The target is the cytosolic fatty-acid binding proteins domain-containing protein from Clupeoidei.

Target sequence: MAEKFVGTWKLVKSENFEDYLKELGVGFAKRQIACKVKPSMTISVDADGTINVQTERKDMKFKLNEEFEVTTGDDRKTKNVVKLDNGVLVQRQTWEGKEMTIERELVSDKLVTKLKIGEVVAVRTFEKEA

Starting minibinder: ELIDEKEFARLFMEANLDREMMIELLEELLERIDRQLARSGNSRRRNRRLRRMKRFLRRLLREVRRGNMRQVRRIMRRALRQ

Predicted complex (target, then binder):
Amino acid sequence: MAEKFVGTWKLVKSENFEDYLKELGVGFAKRQIACKVKPSMTISVDADGTINVQTERKDMKFKLNEEFEVTTGDDRKTKNVVKLDNGVLVQRQTWEGKEMTIERELVSDKLVTKLKIGEVVAVRTFEKEA
Amino acid sequence: ELIDEKEFARLFMEANLDREMMIELLEELLERIDRQLARSGNSRRRNRRLRRMKRFLRRLLREVRRGNMRQVRRIMRRALRQ
Repeated sequence: MAEKFVGTWKLVKSENFEDYLKELGVGFAKRQIACKVKPSMTISVDADGTINVQTERKDMKFKLNEEFEVTTGDDRKTKNVVKLDNGVLVQRQTWEGKEMTIERELVSDKLVTKLKIGEVVAVRTFEKEA
Repeated sequence: ELIDEKEFARLFMEANLDREMMIELLEELLERIDRQLARSGNSRRRNRRLRRMKRFLRRLLREVRRGNMRQVRRIMRRALRQ
């Protein structure tokens, strides 16, 4: 199930990302700069079910349905659980009594990522690198 | 809000943007500063801070446009040392 997300993905479209970052409390300068970054992301799955997500700057490793900790790029120390729900990879992230959700879904061979905090939704679309 | 030069320099260098993205970012920031300076009712202190940031970003944009990345790095390192 998670194997369909395996690959190297490049950001090709970003919608409402600055407002999402603002809702997270990310400062003005960092928001402006972050909106210009077009990251590549590599997803792999080990034989034991461990999912690896790698970018130019950090790695993240986790198993579905098992809580893990991540310090985010904007320095939040977060607790996370990732579940697979009807083909959608759903990550719930919590910190300091707050929460956000990341949903990842394949739509027409594109990796569509929705970042949700409160009423704010950002959509970031990735294409597989050929 | 206003940009701290040291914080901006750190973030800008870490982002490793290509030249076109650097130009786009700097042009957008300068447009924002100009809009803020055009508003009435700003304090003298706020306008002084805006004009200082404008000078910093304009210098940076000039060197990025010239492709003078050695000078861009020098400007950023100086800002980091403040």

None of these binders has been made or tested, so every structure and binding effect is a prediction.

## Mutant 1: positions 8 and 28

The binder's Phe8 rests against the target's Ile33, and its Glu28 forms a salt bridge with the target's Lys36. Against the starting design, the variant with p.Phe8Thr and p.Glu28Ile loses heavily on predicted affinity. No reliable bound pose emerges. Giving up a hydrophobic contact and a charge pair together may be too costly.

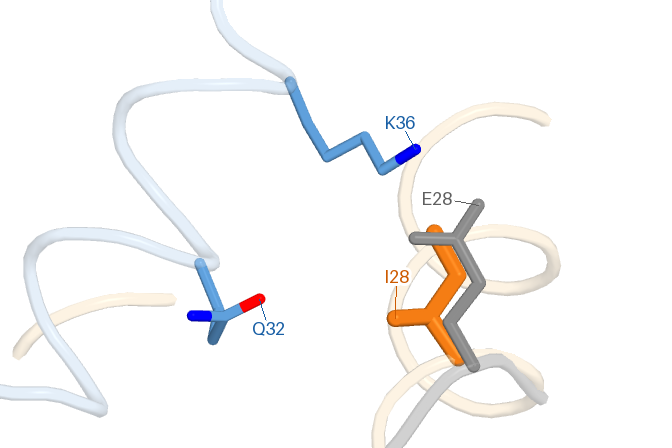
The p.Glu28Ile mutation, overlaid on the earlier design's pose, with the old side chain gray, the new one orange, and target Gln32 and Lys36 blue. The close-ups each come from a single predicted structure, whose polar contacts are dashed; the description keeps to bonds found in a majority of the models.

## Mutant 2: positions 25 and 28

Here p.Leu25Val shortens a side chain touching target Gln32, Ile33 and Lys36, while p.Glu28Lys reverses the charge paired with that lysine. The predicted effect on binding is favorable, and this becomes the running best.

Val25 keeps the same partners. Lys28 meets target Gln32, though it sits near the like charge of Lys36, and binder Phe12 replaces Leu11 against target Ile33. The smaller valine may let the helices settle well enough to offset the lost salt bridge, but neither mutation is tested alone.

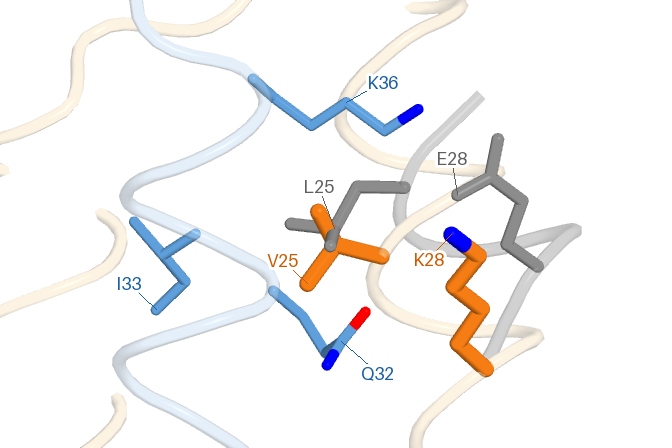
The p.Leu25Val and p.Glu28Lys mutations beside target Gln32, Ile33 and Lys36.

## Mutant 3: positions 3 and 29

The mutations p.Ile3Phe and p.Leu29Trp enlarge a loop residue touching target Ala29 and a second-helix residue touching target Phe28 and Ala29. For this binder, the pair is predicted to hinder binding severely. The mutant cannot be placed on the target with confidence, perhaps because the rings need more room than this surface offers.

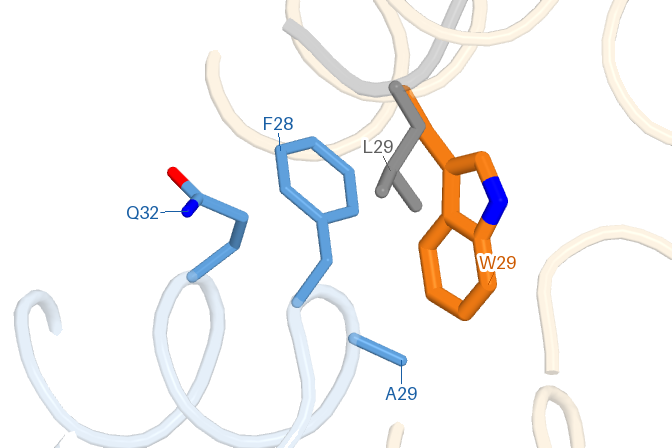
The p.Leu29Trp mutation with target Phe28, Ala29 and Gln32.

## Mutant 4: positions 21 and 24

In the second helix, p.Met21Ala and p.Glu24Gln change two residues that lie against target Lys36, the glutamate also forming a salt bridge. Against the running best, this variant wins on predicted affinity and takes its place.

Both new residues still touch that lysine, and Gln24 hydrogen-bonds to it. Alanine favors helices and may relieve crowding while glutamine preserves a polar partner, though their contributions cannot be separated.

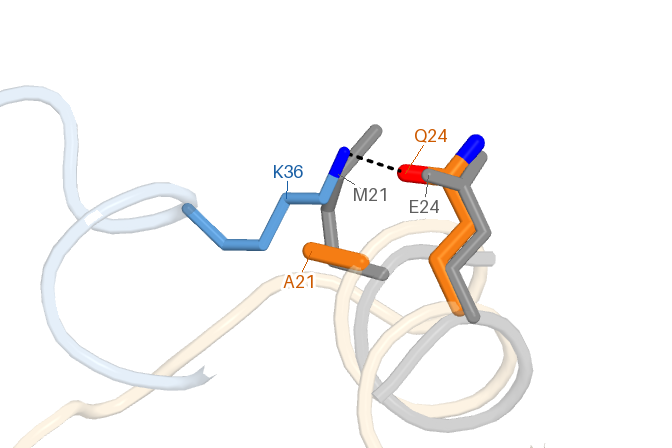
The p.Glu24Gln and p.Met21Ala mutations around target Lys36.

## Mutant 5: positions 11 and 32

Leu11, in the binder's first helix, contacts target Lys30, and Arg32, in its second, contacts target Phe28. The computed effect of p.Leu11Thr with p.Arg32His is essentially null, so neither is kept.

Thr11 touches target Ile33 instead, while binder Ile3 and Glu7 pick up target Lys30. His32 stays on target Phe28. The redistributed contacts may roughly balance out.

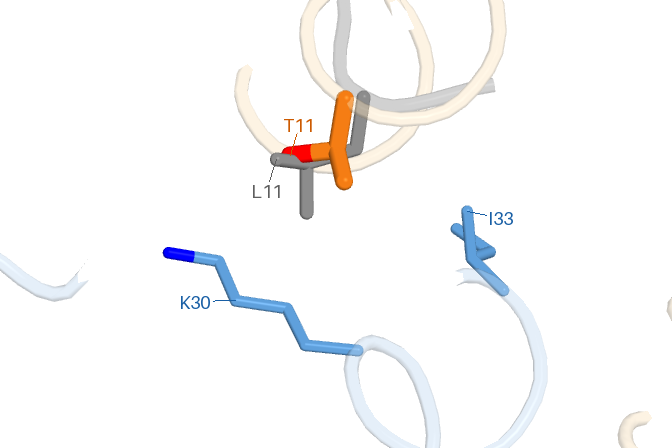
The p.Leu11Thr mutation near target Lys30 and Ile33.

## Mutant 6: positions 29 and 32

Now p.Leu29Val trims a residue lying against target Phe28, Ala29 and Gln32, and p.Arg32His again alters a neighbor of that phenylalanine. The pair is modelled as about binding-neutral, and the running best stands.

Val29 lets go of target Phe28 but keeps its other partners. His32 still covers the ring, which may be why the shorter side chain is tolerated.

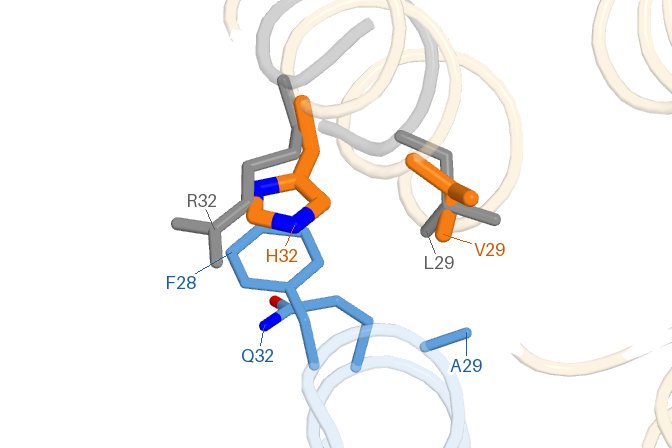
The p.Leu29Val and p.Arg32His mutations with target Phe28, Ala29 and Gln32.

## Mutant 7: positions 53 and 58

Both p.Met53Leu and p.Arg58Lys fall in the binder's third helix, at positions with no lasting target contact. Against the running best, the variant roughly ties on predicted affinity and is set aside. The new residues do not engage the target either, so the tie fits conservative swaps away from the interface.

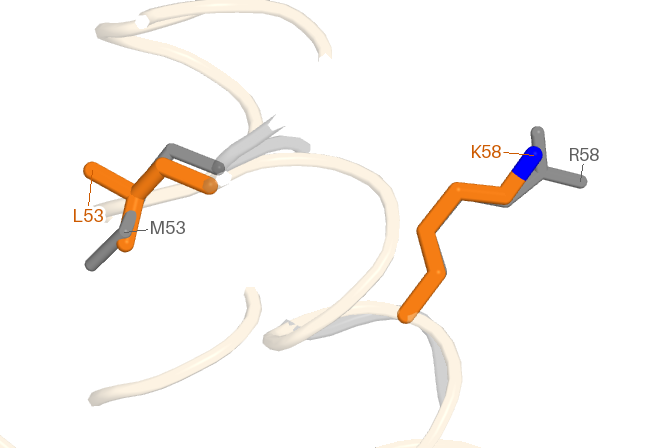
The p.Met53Leu and p.Arg58Lys mutations, with no target residue close enough to draw.

## Mutant 8: positions 24 and 32

With p.Gln24Asp, the hydrogen-bond partner of target Lys36 becomes an acid, and p.Arg32Trp makes a neighbor of target Phe28 aromatic. The expected effect on binding is about null, leaving the running best unchanged.

Asp24 forms a salt bridge with target Lys36, and Trp32 rests on target Phe28. However, binder Lys28 is again close to the target lysine, and their repulsion may offset any gain.

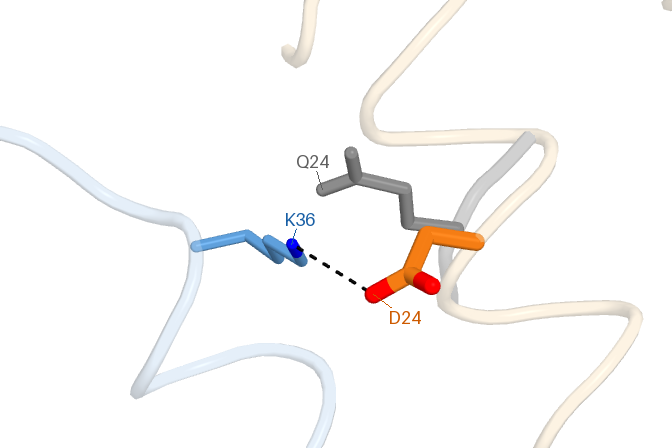
The p.Gln24Asp mutation beside target Lys36.

## Mutant 9: positions 12 and 17

The binder's Phe12 leans on target Ile33, and its loop residue Leu17 sits against target Lys36 and Val37. Shrinking both, with p.Phe12Leu and p.Leu17Val, is predicted to be roughly binding-neutral, and neither change is carried forward.

Leu12 only grazes the isoleucine, while Val17 keeps both partners. This suggests that the ring at position 12 is dispensable and that a smaller aliphatic residue can serve at 17.

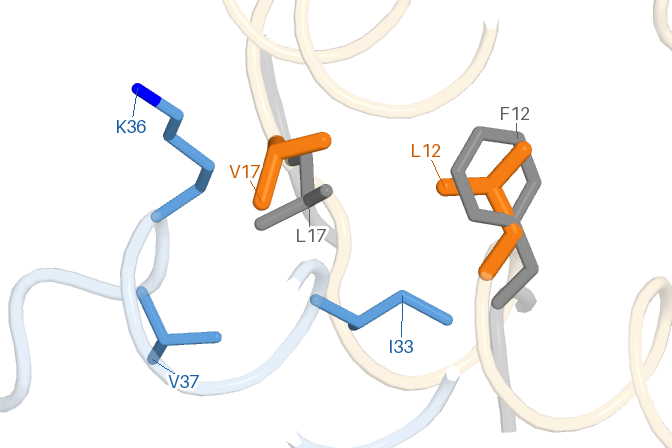
The p.Leu17Val and p.Phe12Leu mutations with target Ile33, Lys36 and Val37.

## Mutant 10: positions 1 and 25

This mutant combines p.Glu1Val, at a terminus that just brushes target Phe28, with p.Val25Tyr, amid target Gln32, Ile33 and Lys36. Against the running best, it loses by a wide margin on computed affinity. No dependable binding pose is found. The likelier cause is tyrosine's bulk in a space that valine already fills.

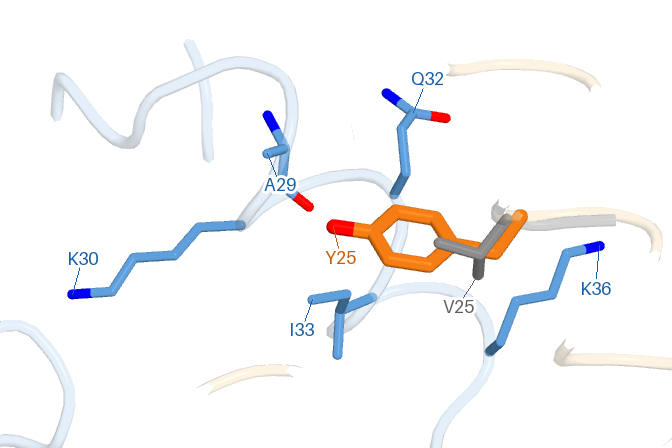
The p.Val25Tyr mutation, overlaid on the earlier design's pose, with target Ala29, Lys30, Gln32, Ile33 and Lys36.

## Mutant 11: positions 25 and 32

Next, p.Val25Ser puts a small polar residue opposite target Gln32, Ile33 and Lys36, and p.Arg32Asp reverses the charge beside target Phe28. The predicted effect on binding is strongly unfavorable.

Ser25 loses the isoleucine and scarcely reaches its other partners, whereas Asp32 still touches the phenylalanine. Lost hydrophobic packing at position 25 is a plausible cause, though aspartate could also weaken the helix.

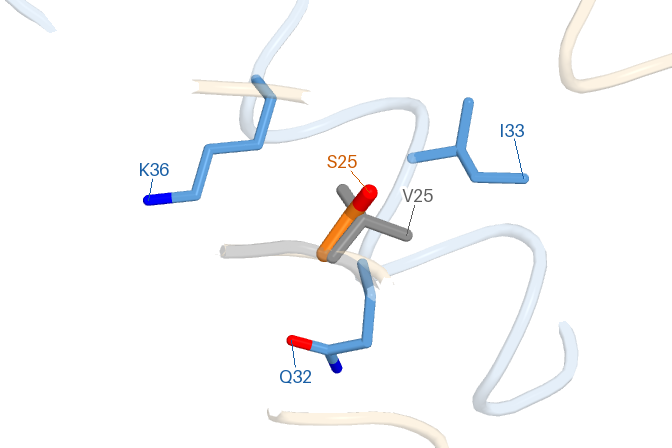
The p.Val25Ser mutation opposite target Gln32, Ile33 and Lys36.

## Mutant 12: positions 12 and 25

Both p.Phe12Leu and p.Val25Met change residues touching target Ile33, with the valine also meeting target Gln32 and Lys36. For this binder, the combination is expected to hinder binding.

Met25 no longer contacts the lysine, and Leu12 hardly reaches the isoleucine. Since p.Phe12Leu is tolerated in mutant 9, suspicion falls on methionine, whose long, flexible chain may fit less neatly than valine.

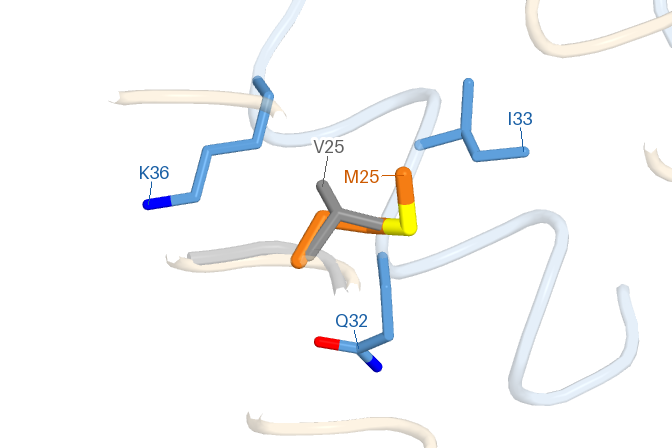
The p.Val25Met mutation among target Gln32, Ile33 and Lys36.

## Mutant 13: positions 17 and 28

Here p.Leu17Gln makes the loop contact with target Lys36 and Val37 polar, and p.Lys28Phe puts a ring where lysine meets target Gln32. Against the running best, the variant loses badly on predicted affinity. Its placement on the target is uncertain, so contacts cannot explain the result. Glutamine may be a poor substitute for a hydrophobic anchor, and the new ring may add to the cost.

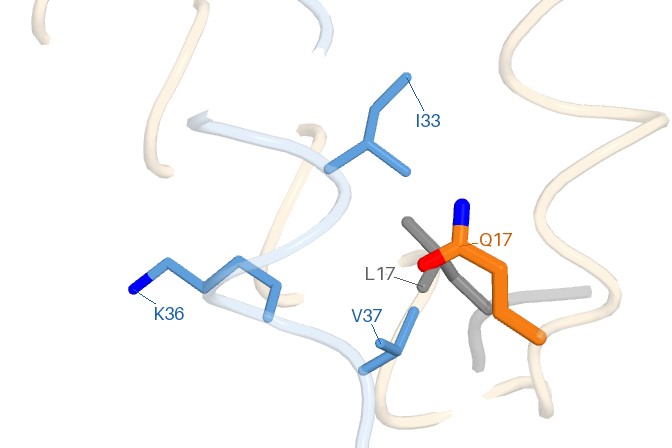
The p.Leu17Gln mutation near target Ile33, Lys36 and Val37.

## Mutant 14: positions 11 and 25

The mutation p.Leu11Ile reshapes a contact with target Lys30, while p.Val25Trp puts the largest side chain against target Gln32, Ile33 and Lys36. The modelled effect on binding is highly unfavorable. As with tyrosine at position 25, no convincing complex forms, which points toward crowding there more than toward the conservative change at 11.

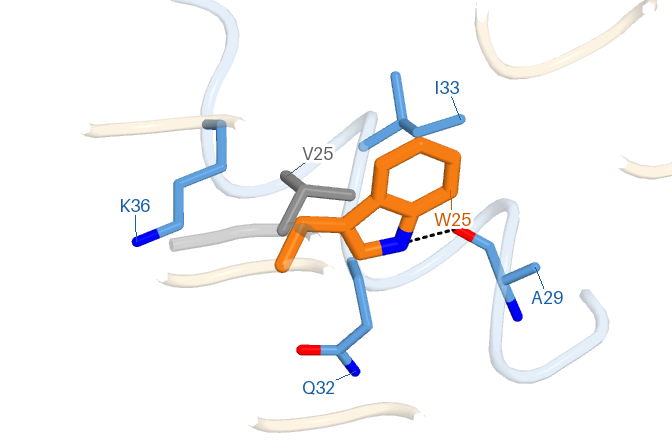
The p.Val25Trp mutation with target Ala29, Gln32, Ile33 and Lys36.

## Mutant 15: positions 17 and 21

Binder Leu17 and Ala21 both touch target Lys36, and the leucine also reaches target Val37. Together, p.Leu17Trp and p.Ala21Trp are predicted to hinder binding greatly.

Trp21 stays on the lysine, but Trp17 finds no stable contact. Binder Phe8 and Val25 both lose target Ile33, although Leu11 gains it. The two large rings seem to shift the binder out of its close fit.

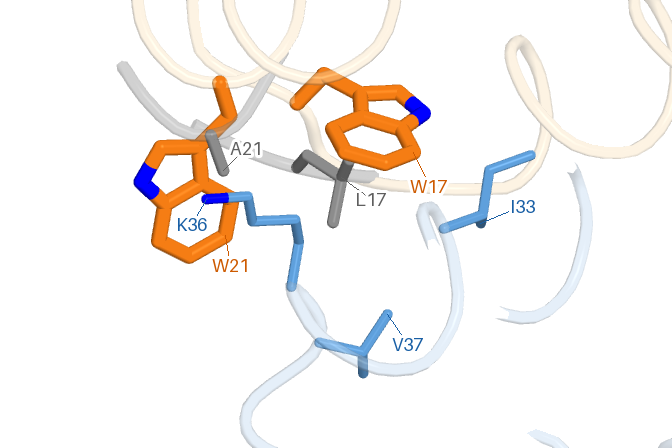
The p.Ala21Trp and p.Leu17Trp mutations beside target Ile33, Lys36 and Val37.

## Mutant 16: positions 1 and 17

Two positive charges arrive with p.Glu1Lys, at the fringe of target Phe28, and p.Leu17Arg, against target Lys36 and Val37. This variant falls far behind the running best on predicted affinity.

Neither new residue holds a contact with the target. Glu1 had little to lose, so the likelier problem is trading leucine's packing for a positive charge near the target's lysine.

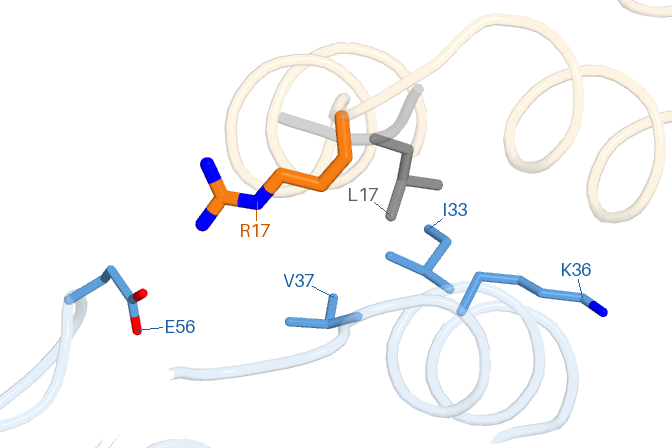
The p.Leu17Arg mutation with target Ile33, Lys36, Val37 and Glu56.

## Mutant 17: positions 28 and 32

In the second helix, p.Lys28Trp changes a contact with target Gln32, and p.Arg32Lys changes one with target Phe28. The computed effect on binding is strongly unfavorable.

Both contacts survive, and the binder's Trp28 even reaches the target's Phe28. The contacts do not explain this loss, a reminder that touching more of the target need not improve a design.

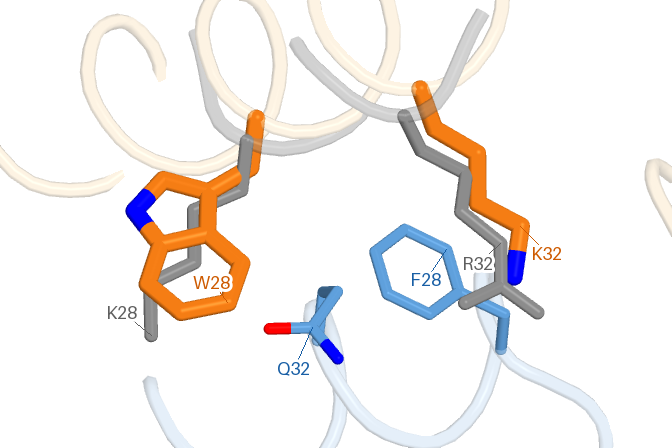
The p.Lys28Trp and p.Arg32Lys mutations near target Phe28 and Gln32.

## Mutant 18: positions 11 and 28

The pair p.Leu11Val and p.Lys28Phe alters residues resting on target Lys30 and Gln32, respectively. For this binder, it is predicted to hinder binding.

Val11 keeps target Lys30 and adds Ile33, and binder Glu7 also reaches that lysine. The new phenylalanine only skims target Phe28 and Gln32. Every mutant with a hydrophobic residue at binder position 28 has lost ground, suggesting a preference for polar side chains, although each carries a second mutation.

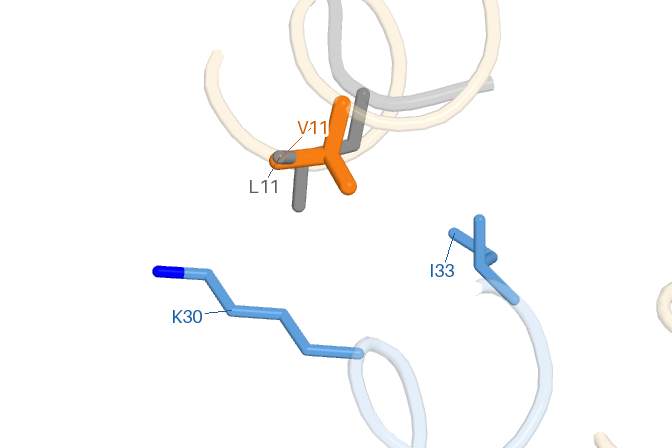
The p.Leu11Val mutation beside target Lys30 and Ile33.

## What the target wants

The overall best is mutant 4, which carries p.Met21Ala, p.Glu24Gln, p.Leu25Val and p.Glu28Lys. It is predicted to bind far better than the starting design, with a confidently modelled interface.

Final minibinder: ELIDEKEFARLFMEANLDREAMIQVLEKLLERIDRQLARSGNSRRRNRRLRRMKRFLRRLLREVRRGNMRQVRRIMRRALRQ

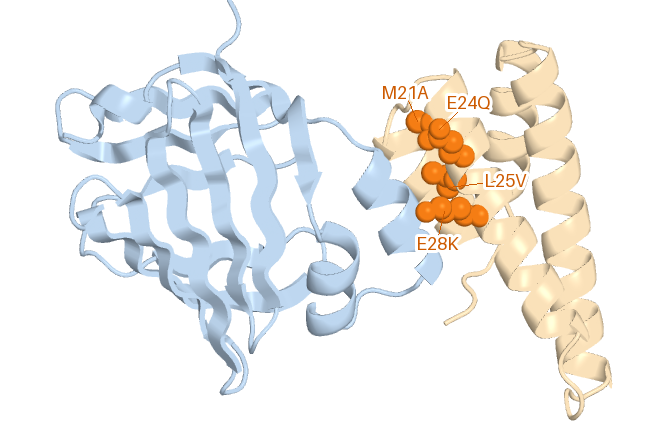
The final complex, with the target pale blue, the binder pale orange, and side chains that differ from the start as orange spheres.

The predictions favor compact hydrophobic packing along the target's stretch from Phe28 to Val37. Because mutations come in pairs, each single-position preference is an inference. The clearest are at binder positions 25 and 17. Valine suits 25, against target Gln32, Ile33 and Lys36, while serine, methionine and aromatic rings all appear in losing designs. Position 17, against target Lys36 and Val37, favors leucine or valine over glutamine, arginine or tryptophan.

Around these anchors, the predictions favor a small residue at binder position 21, a polar partner for target Lys36 at 24, and lysine over hydrophobic residues at 28. Binder Ile3, Phe8 and an aliphatic residue at 29 complete the packing and look worth keeping, while positions 11, 12 and 32 tolerate some variation. Above all, the models argue against crowding the center of the interface with large rings or making its hydrophobic anchors polar.